Engineer: The target is [ribosomal protein bS18]-alanine N-acetyltransferase from a Deltaproteobacteria bacterium: MPSVIEIDKKMFKRFQKDILSIEKSSFITPWGLVQFIDELSNPCSHIWGLMEEGELIGYICFWTVLDEVHIMNIAIRPDMRRRGMAKFLLNELINSARQNNISKIWLEVRTSNKAALSLYEKMGFQKTGIRKGYYSDTKEDAIVMALNLKS

The starting design is a 73-residue minibinder: MSEEEFPSEEFLRAAYIIIRLMKRSGLSSDEIDEAKEFLRFFFKHHRVRVNEDDREDSLDIFESLMEELDELQ

Co-folded model of the target and the binder:
Amino acid sequence: MPSVIEIDKKMFKRFQKDILSIEKSSFITPWGLVQFIDELSNPCSHIWGLMEEGELIGYICFWTVLDEVHIMNIAIRPDMRRRGMAKFLLNELINSARQNNISKIWLEVRTSNKAALSLYEKMGFQKTGIRKGYYSDTKEDAIVMALNLKS
Amino acid sequence: MSEEEFPSEEFLRAAYIIIRLMKRSGLSSDEIDEAKEFLRFFFKHHRVRVNEDDREDSLDIFESLMEELDELQ
């Protein structure tokens, strides 16, 4: 049964190798150790680990600013992909956001990432705009999506 | 040959978030203070990941946003 833990600096030190490995396997321009340490020092930034059978199999990094959540990174260990793990982690974030009176959750996604787009749309995220040439590595556009939690 | 120049992706994301928040009405003084601290934190850490030109653009963006946030208080 998967579960979620908060990763503070102490927990990051414990899971550092796993997080960096998942990051490298997930992104064209992965965050390194310095970027993760900077995030953990940011009072608006939160990292949650997804745990299965005592192993870290994924994580999400998000910023909370006022009553909004901004998803920065989400990654699942390659051998655990396509098993609903990203959806589980996102649902946990959405549930927490509702409990904490968050009004919107925002994210950006590459236009080429059709699987993520499909997942976010099925979860109720709506496209709100495009940032042209947003990703510096590929110069790919970003689709900006939002989930409204208040009516 | 000119090179494409960008502020740090993290700082740009932070600035974009602040710009979007400033379009909202009814922000409290405490919420504006929170937005300022969020932006200050990313500006302080910005320099370790960007080239020289990104740093200068980041300073201009930071100062403009801080002025606008001050005007909302």

Analyst: All structures and binding outcomes here are computed predictions, not measurements.

Engineer: What does leucine in place of the binder's Ala35 do to the strength of the complex?

Analyst: It is predicted to strengthen it, making this candidate the incumbent. Ala35, in helix 2, only grazes the target's Leu66, while leucine reaches far enough to pack against it, probably burying more hydrophobic surface. Elsewhere, binder Arg13 trades contact with target Trp63 for a hydrogen bond to the backbone of target Ile71, and binder Arg20 gains a salt bridge to target Glu68.

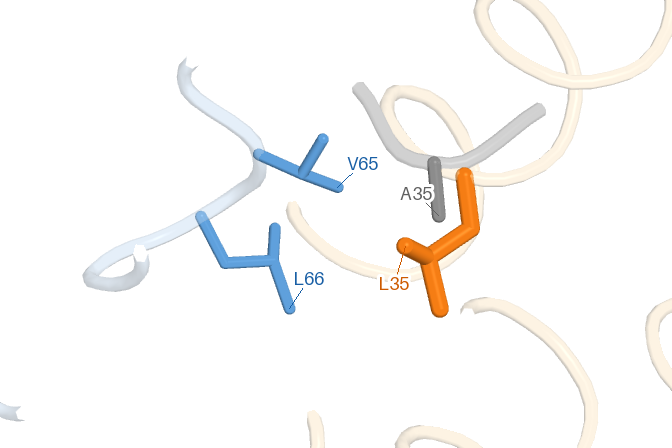
Leucine in place of Ala35 beside target Val65 and Leu66, with the old side chain gray, the new one orange and target residues blue. The close-ups each come from a single predicted structure, whose polar contacts are dashed; the discussion ignores those that don't recur across predictions.

Engineer: If the incumbent acquires tryptophan in place of Phe41, which way does binding move?

Analyst: Probably nowhere; the prediction is flat, so Phe41 stays. From helix 2, it lies against the target's Ser41, Asn42 and Pro43. Tryptophan meets the target's Asp38 and Asn42, so the larger ring seems merely to exchange contacts.

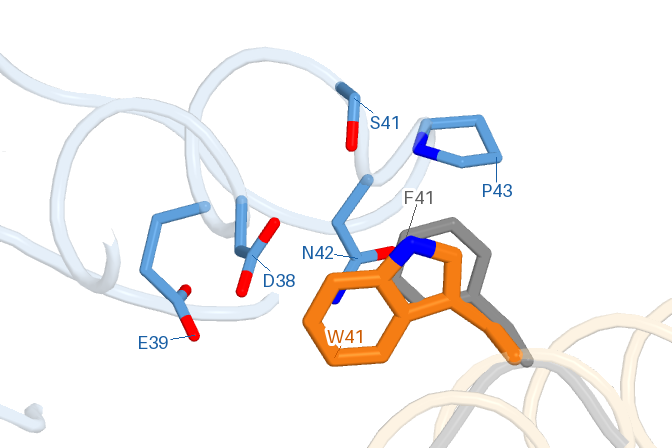
Tryptophan in place of Phe41, near target Asp38, Ser41, Asn42 and Pro43.

Engineer: Would tyrosine in place of Glu34, with glutamine in place of His45, make it bind any differently?

Analyst: Yes, far more weakly in the prediction. In the incumbent's helix 2, Glu34 rests on target Leu66 and hydrogen-bonds to its backbone, while His45 touches target Asp38. The candidate has no reliable bound arrangement, so its contacts are unknown and neither edit can be singled out.

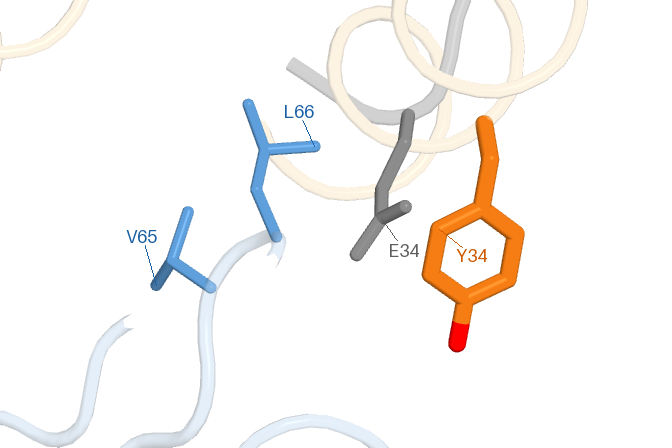
Tyrosine in place of Glu34, overlaid on the incumbent's pose beside target Val65 and Leu66.

Engineer: Should I prioritize a binder with glutamate in place of Ala14 and lysine in place of Glu31?

Analyst: No, deprioritize it; predicted binding falls sharply, with no dependable placement. Ala14, in helix 1, lightly touches target Trp63, and Glu31, in helix 2, leans on target Leu66. A larger, charged group may fit poorly beside that tryptophan, but the charge reversal at 31 could also be responsible.

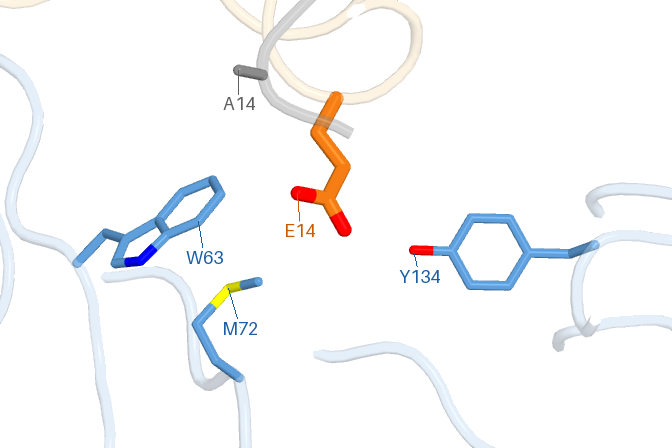
Glutamate in place of Ala14, overlaid on the incumbent's pose near target Trp63, Met72 and Tyr134.

Engineer: Say whether binding rises with phenylalanine in place of Ile17, aspartate in place of Glu34 and glutamate in place of Phe41.

Analyst: It doesn't; modelled binding drops steeply, and no trustworthy complex emerges. Ile17, in helix 1, sits against the target's Trp63 and His70, where a ring might be crowded. Aspartate shortens the reach toward target Leu66, and glutamate removes the binder's aromatic surface at 41. Any of these could contribute.

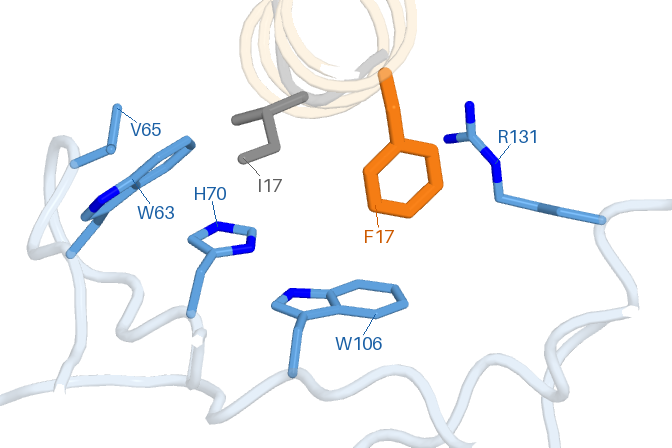
Phenylalanine in place of Ile17, overlaid on the incumbent's pose among target Trp63, Val65 and His70.

Engineer: What does lysine in place of Ile17, alone, do to the complex?

Analyst: It greatly weakens the predicted complex, leaving the binder's position uncertain. Isoleucine offers a compact hydrophobic surface to the target's Trp63 and His70. Lysine would probably bury a charge there, giving up water without adequate compensation.

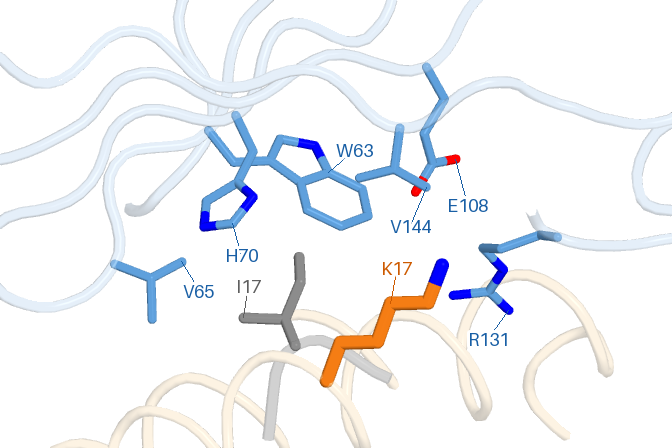
Lysine in place of Ile17, overlaid on the incumbent's pose near target Trp63, His70, Glu108 and Arg131.

Engineer: Suppose the incumbent takes methionine in place of Arg13. Where does binding go?

Analyst: It is expected to stay level, so arginine remains. Arg13, in helix 1, hydrogen-bonds to the backbone of target Ile71, contacts target Met72 and forms a salt bridge with target Glu108. Methionine instead packs against the target's Trp63, Glu108 and Tyr134, while binder Leu21 picks up target Glu68. Nonpolar packing may compensate for the lost polar bonds.

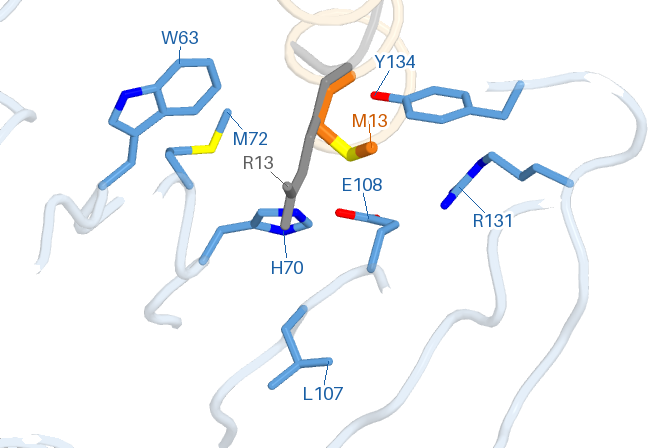
Methionine in place of Arg13, among target Trp63, Met72, Glu108 and Tyr134.

Engineer: Would histidine in place of Arg24 and valine in place of Leu35 change how well it binds?

Analyst: Yes, it is predicted to bind much more weakly, with no clear docking position. Arg24, in a binder loop, forms salt bridges with the target's Asp67 and Glu68, which a shorter, mostly neutral histidine would struggle to keep. Valine may also fall short of target Leu66. Their effects can't be separated.

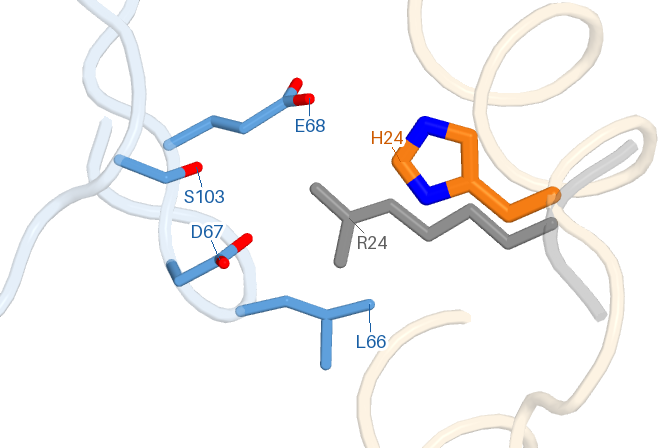
Histidine in place of Arg24, near target Leu66, Asp67 and Glu68.

Engineer: Should I prioritize isoleucine in place of Glu10, phenylalanine in place of Arg13 and lysine in place of Arg20?

Analyst: There's no particular reason to; computed binding is about unchanged, and the incumbent stands. All three lie in helix 1. Isoleucine keeps the contact with target Trp63 and removes a negative charge near target Glu39. Phenylalanine loses arginine's polar bonds but meets the target's Trp63, His70, Met72 and Glu108. Lysine still touches target Trp106 but lacks the salt bridge to target Glu68. Gains and losses may cancel.

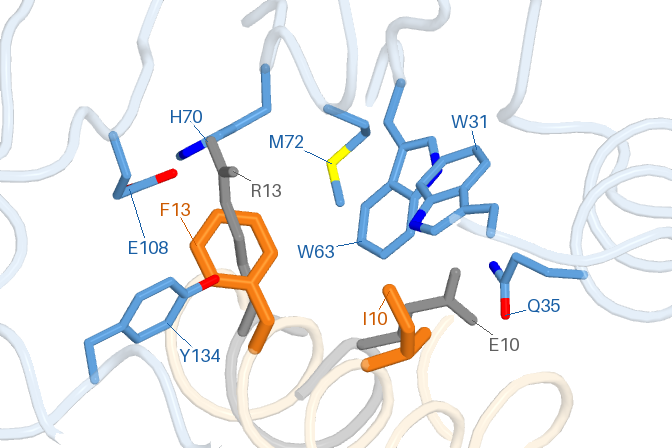
Phenylalanine in place of Arg13 and isoleucine in place of Glu10, near target Trp63, His70, Met72 and Glu108.

Engineer: Say whether tyrosine in place of Phe41, histidine in place of Phe42 and asparagine in place of His45 raise binding.

Analyst: They don't; they lower predicted binding severely. The original helix 2 residues together cover the target's Asp38, Ser41, Asn42, Pro43 and Trp63. Changing all three may disrupt that packing, but without a credible complex the cause stays open.

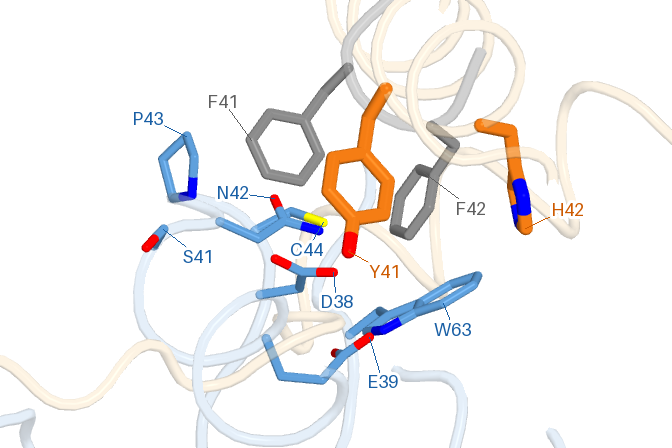
Tyrosine in place of Phe41 and histidine in place of Phe42, overlaid on the incumbent's pose near target Asn42, Pro43 and Trp63.

Engineer: What does arginine in place of Leu35 do to the complex's strength?

Analyst: It weakens it drastically in the prediction, and the new contacts can't be read with confidence. Leucine gives target Leu66 a hydrophobic partner, a role that a long, charged side chain probably fills poorly.

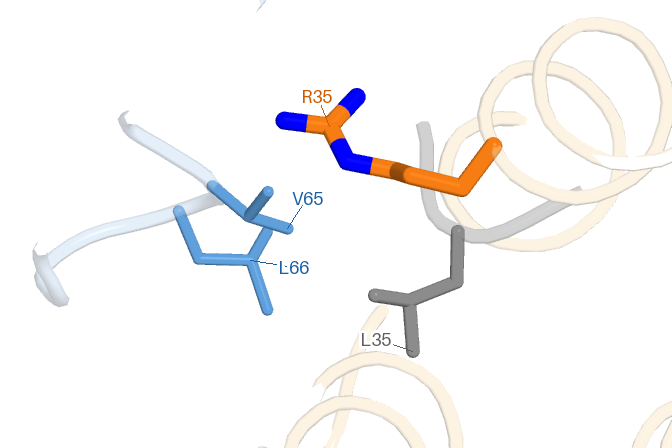
Arginine in place of Leu35, beside target Val65 and Leu66.

Engineer: If the incumbent acquires proline in place of Ser2, glutamine in place of Glu10 and histidine in place of Phe42, which way does binding move?

Analyst: Upward, according to the prediction, and this candidate becomes the incumbent. Glutamine stays against target Trp63 while removing the like charge near target Glu39. Histidine also keeps its contact with that tryptophan, and hydrogen-bonds to target Asn42, which phenylalanine only touches. Binder position 2, in a loop, makes no lasting contact either way. The two interface edits are plausible contributors, though neither is isolated. Evidently histidine at 42 is tolerable in this company, despite the earlier candidate containing it.

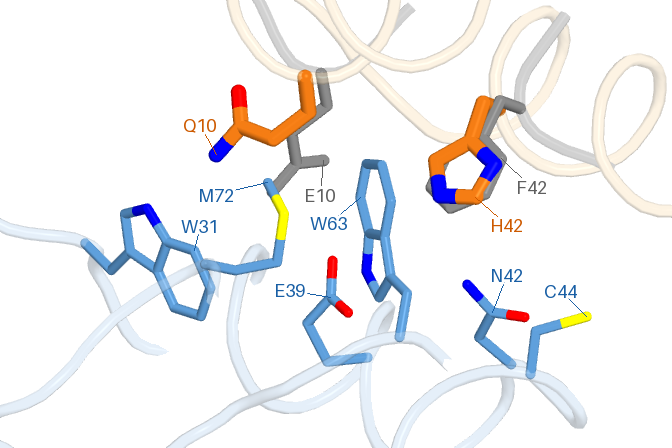
Glutamine in place of Glu10 and histidine in place of Phe42, near target Glu39, Asn42 and Trp63.

Engineer: Would it bind differently with arginine in place of Glu9 and proline in place of Leu21?

Analyst: Yes, more weakly, as modelled. Glu9, in helix 1, lies along the target's Tyr134 and Tyr135, with backbone-mediated hydrogen bonds to the target's Tyr134 and Ser136. Arginine retains only the Tyr134 packing. Leu21 covers the target's Val65 and Leu66, whereas proline reaches only Leu66 and may distort the helix. Either loss could matter.

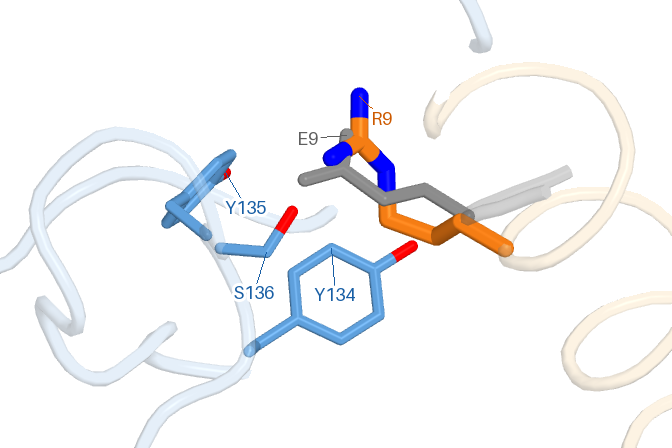
Arginine in place of Glu9, beside target Tyr134, Tyr135 and Ser136.

Engineer: Should serine in place of Glu34, with glutamine in place of Arg47, get priority?

Analyst: Not especially; expected binding is about the same, so neither is kept. Serine loses the hydrogen bond to target Leu66 and scarcely reaches it. In the binder's second strand, glutamine gives up the salt bridge to target Asp38. Helix 1 also sheds some contacts, so the contacts don't explain the level result.

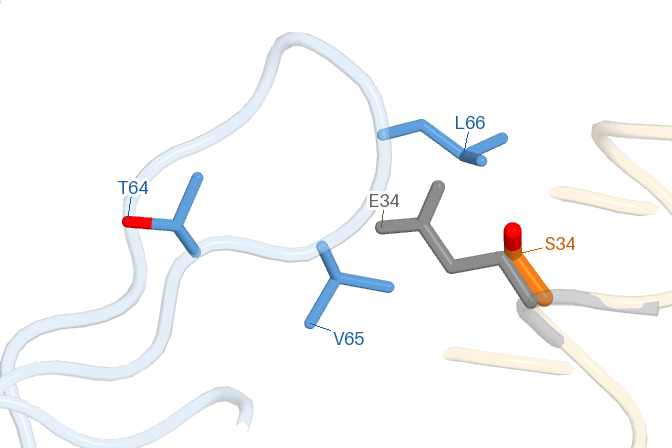
Serine in place of Glu34, near target Thr64, Val65 and Leu66.

Engineer: Say whether valine in place of Gln10 and serine in place of Arg20 raise binding.

Analyst: They do in the prediction, and both pass into the new incumbent. Valine presents a wholly nonpolar side chain to target Trp63, which may suit the ring better than glutamine. Serine loses the salt bridge to target Glu68 and only brushes target Trp106. Meanwhile, binder Ile17 gains contact with target Val65, and binder Leu21 with target Glu68, although binder Glu9 now sits near the like-charged target Asp137. Helix 1 may settle more snugly, but the credit belongs to the pair.

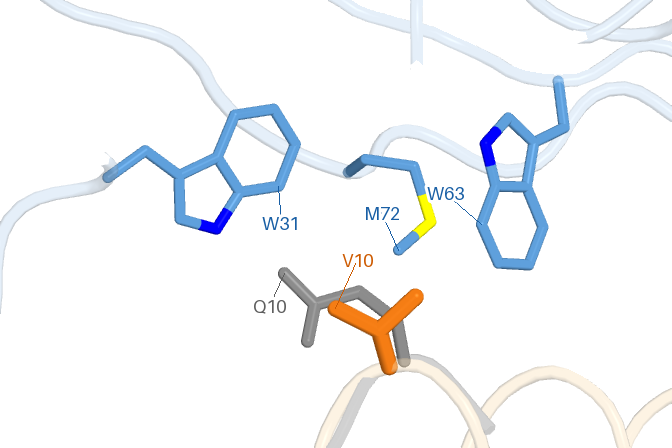
Valine in place of Gln10, near target Trp31, Trp63 and Met72.

Engineer: What happens to the complex with glutamine in place of Glu31, tryptophan in place of Phe41 and tyrosine in place of His45?

Analyst: Nothing notable happens to its predicted strength, and the incumbent holds. Glutamine still rests on target Leu66, and tryptophan covers the same target residues as phenylalanine. Tyrosine stays against target Asp38 but lacks histidine's hydrogen bond to it. Largely preserved packing may explain the tolerance.

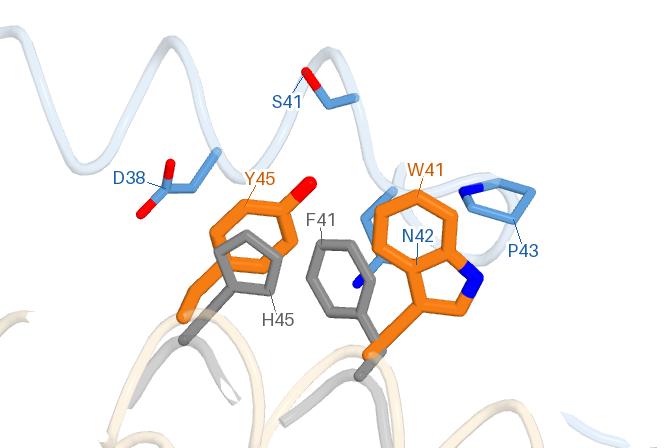
Tryptophan in place of Phe41 and tyrosine in place of His45, near target Asp38, Ser41, Asn42 and Pro43.

Engineer: With methionine in place of Ile17 and isoleucine in place of Leu35, where would binding move?

Analyst: Downward, the prediction says, so both are dropped. Methionine keeps the contacts with the target's Trp63, Val65 and His70 and adds Glu68, while isoleucine still meets target Leu66. However, binder Arg24 loses its salt bridge to target Glu68, and binder Arg13 switches hydrogen-bond partners. Shape seems to matter even among hydrophobic side chains, though either edit could be responsible.

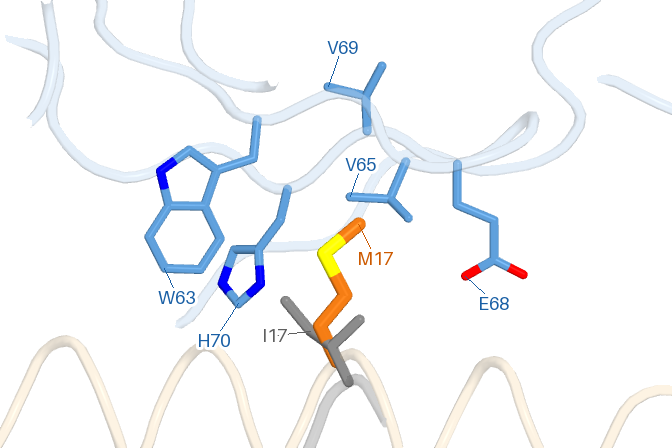
Methionine in place of Ile17, among target Trp63, Val65, Glu68 and His70.

Engineer: Which design comes out best overall?

Analyst: The incumbent, with proline in place of Ser2, valine in place of Glu10, serine in place of Arg20, leucine in place of Ala35 and histidine in place of Phe42. It is predicted to bind far better than the start, with a confidently modelled interface: MPEEEFPSEVFLRAAYIIISLMKRSGLSSDEIDELKEFLRFHFKHHRVRVNEDDREDSLDIFESLMEELDELQ

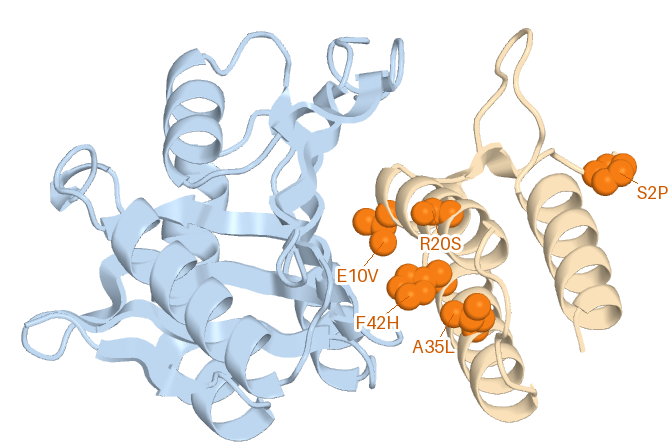
The final complex, with the target pale blue, the binder pale orange and side chains that differ from the start as orange spheres.

Engineer: What does this target want from a binder?

Analyst: The predictions favor hydrophobic cover over the target's Trp63, Val65, Leu66 and His70, supplied by the binder's Val10, Ala14, Ile17, Leu21, Leu35 and Phe38. Leucine at 35 is the only gain traced to a single edit.

Around that core, the favored design pairs binder Arg24 with target Asp67 and Glu68, binder Glu9 with the target's Tyr134 loop, and binder His42 and His45 with target Asn42 and Asp38, respectively. Binder position 41 accepts phenylalanine or tryptophan, and position 13 arginine or a sizable nonpolar residue. The salt bridges from binder positions 20 and 47 appear dispensable.

Above all, the predictions favor keeping positive charge out of binder positions 17 and 35. Less certainly, because these edits come in combinations, they argue against glutamate at 14, proline at 21 and giving up arginine at 24.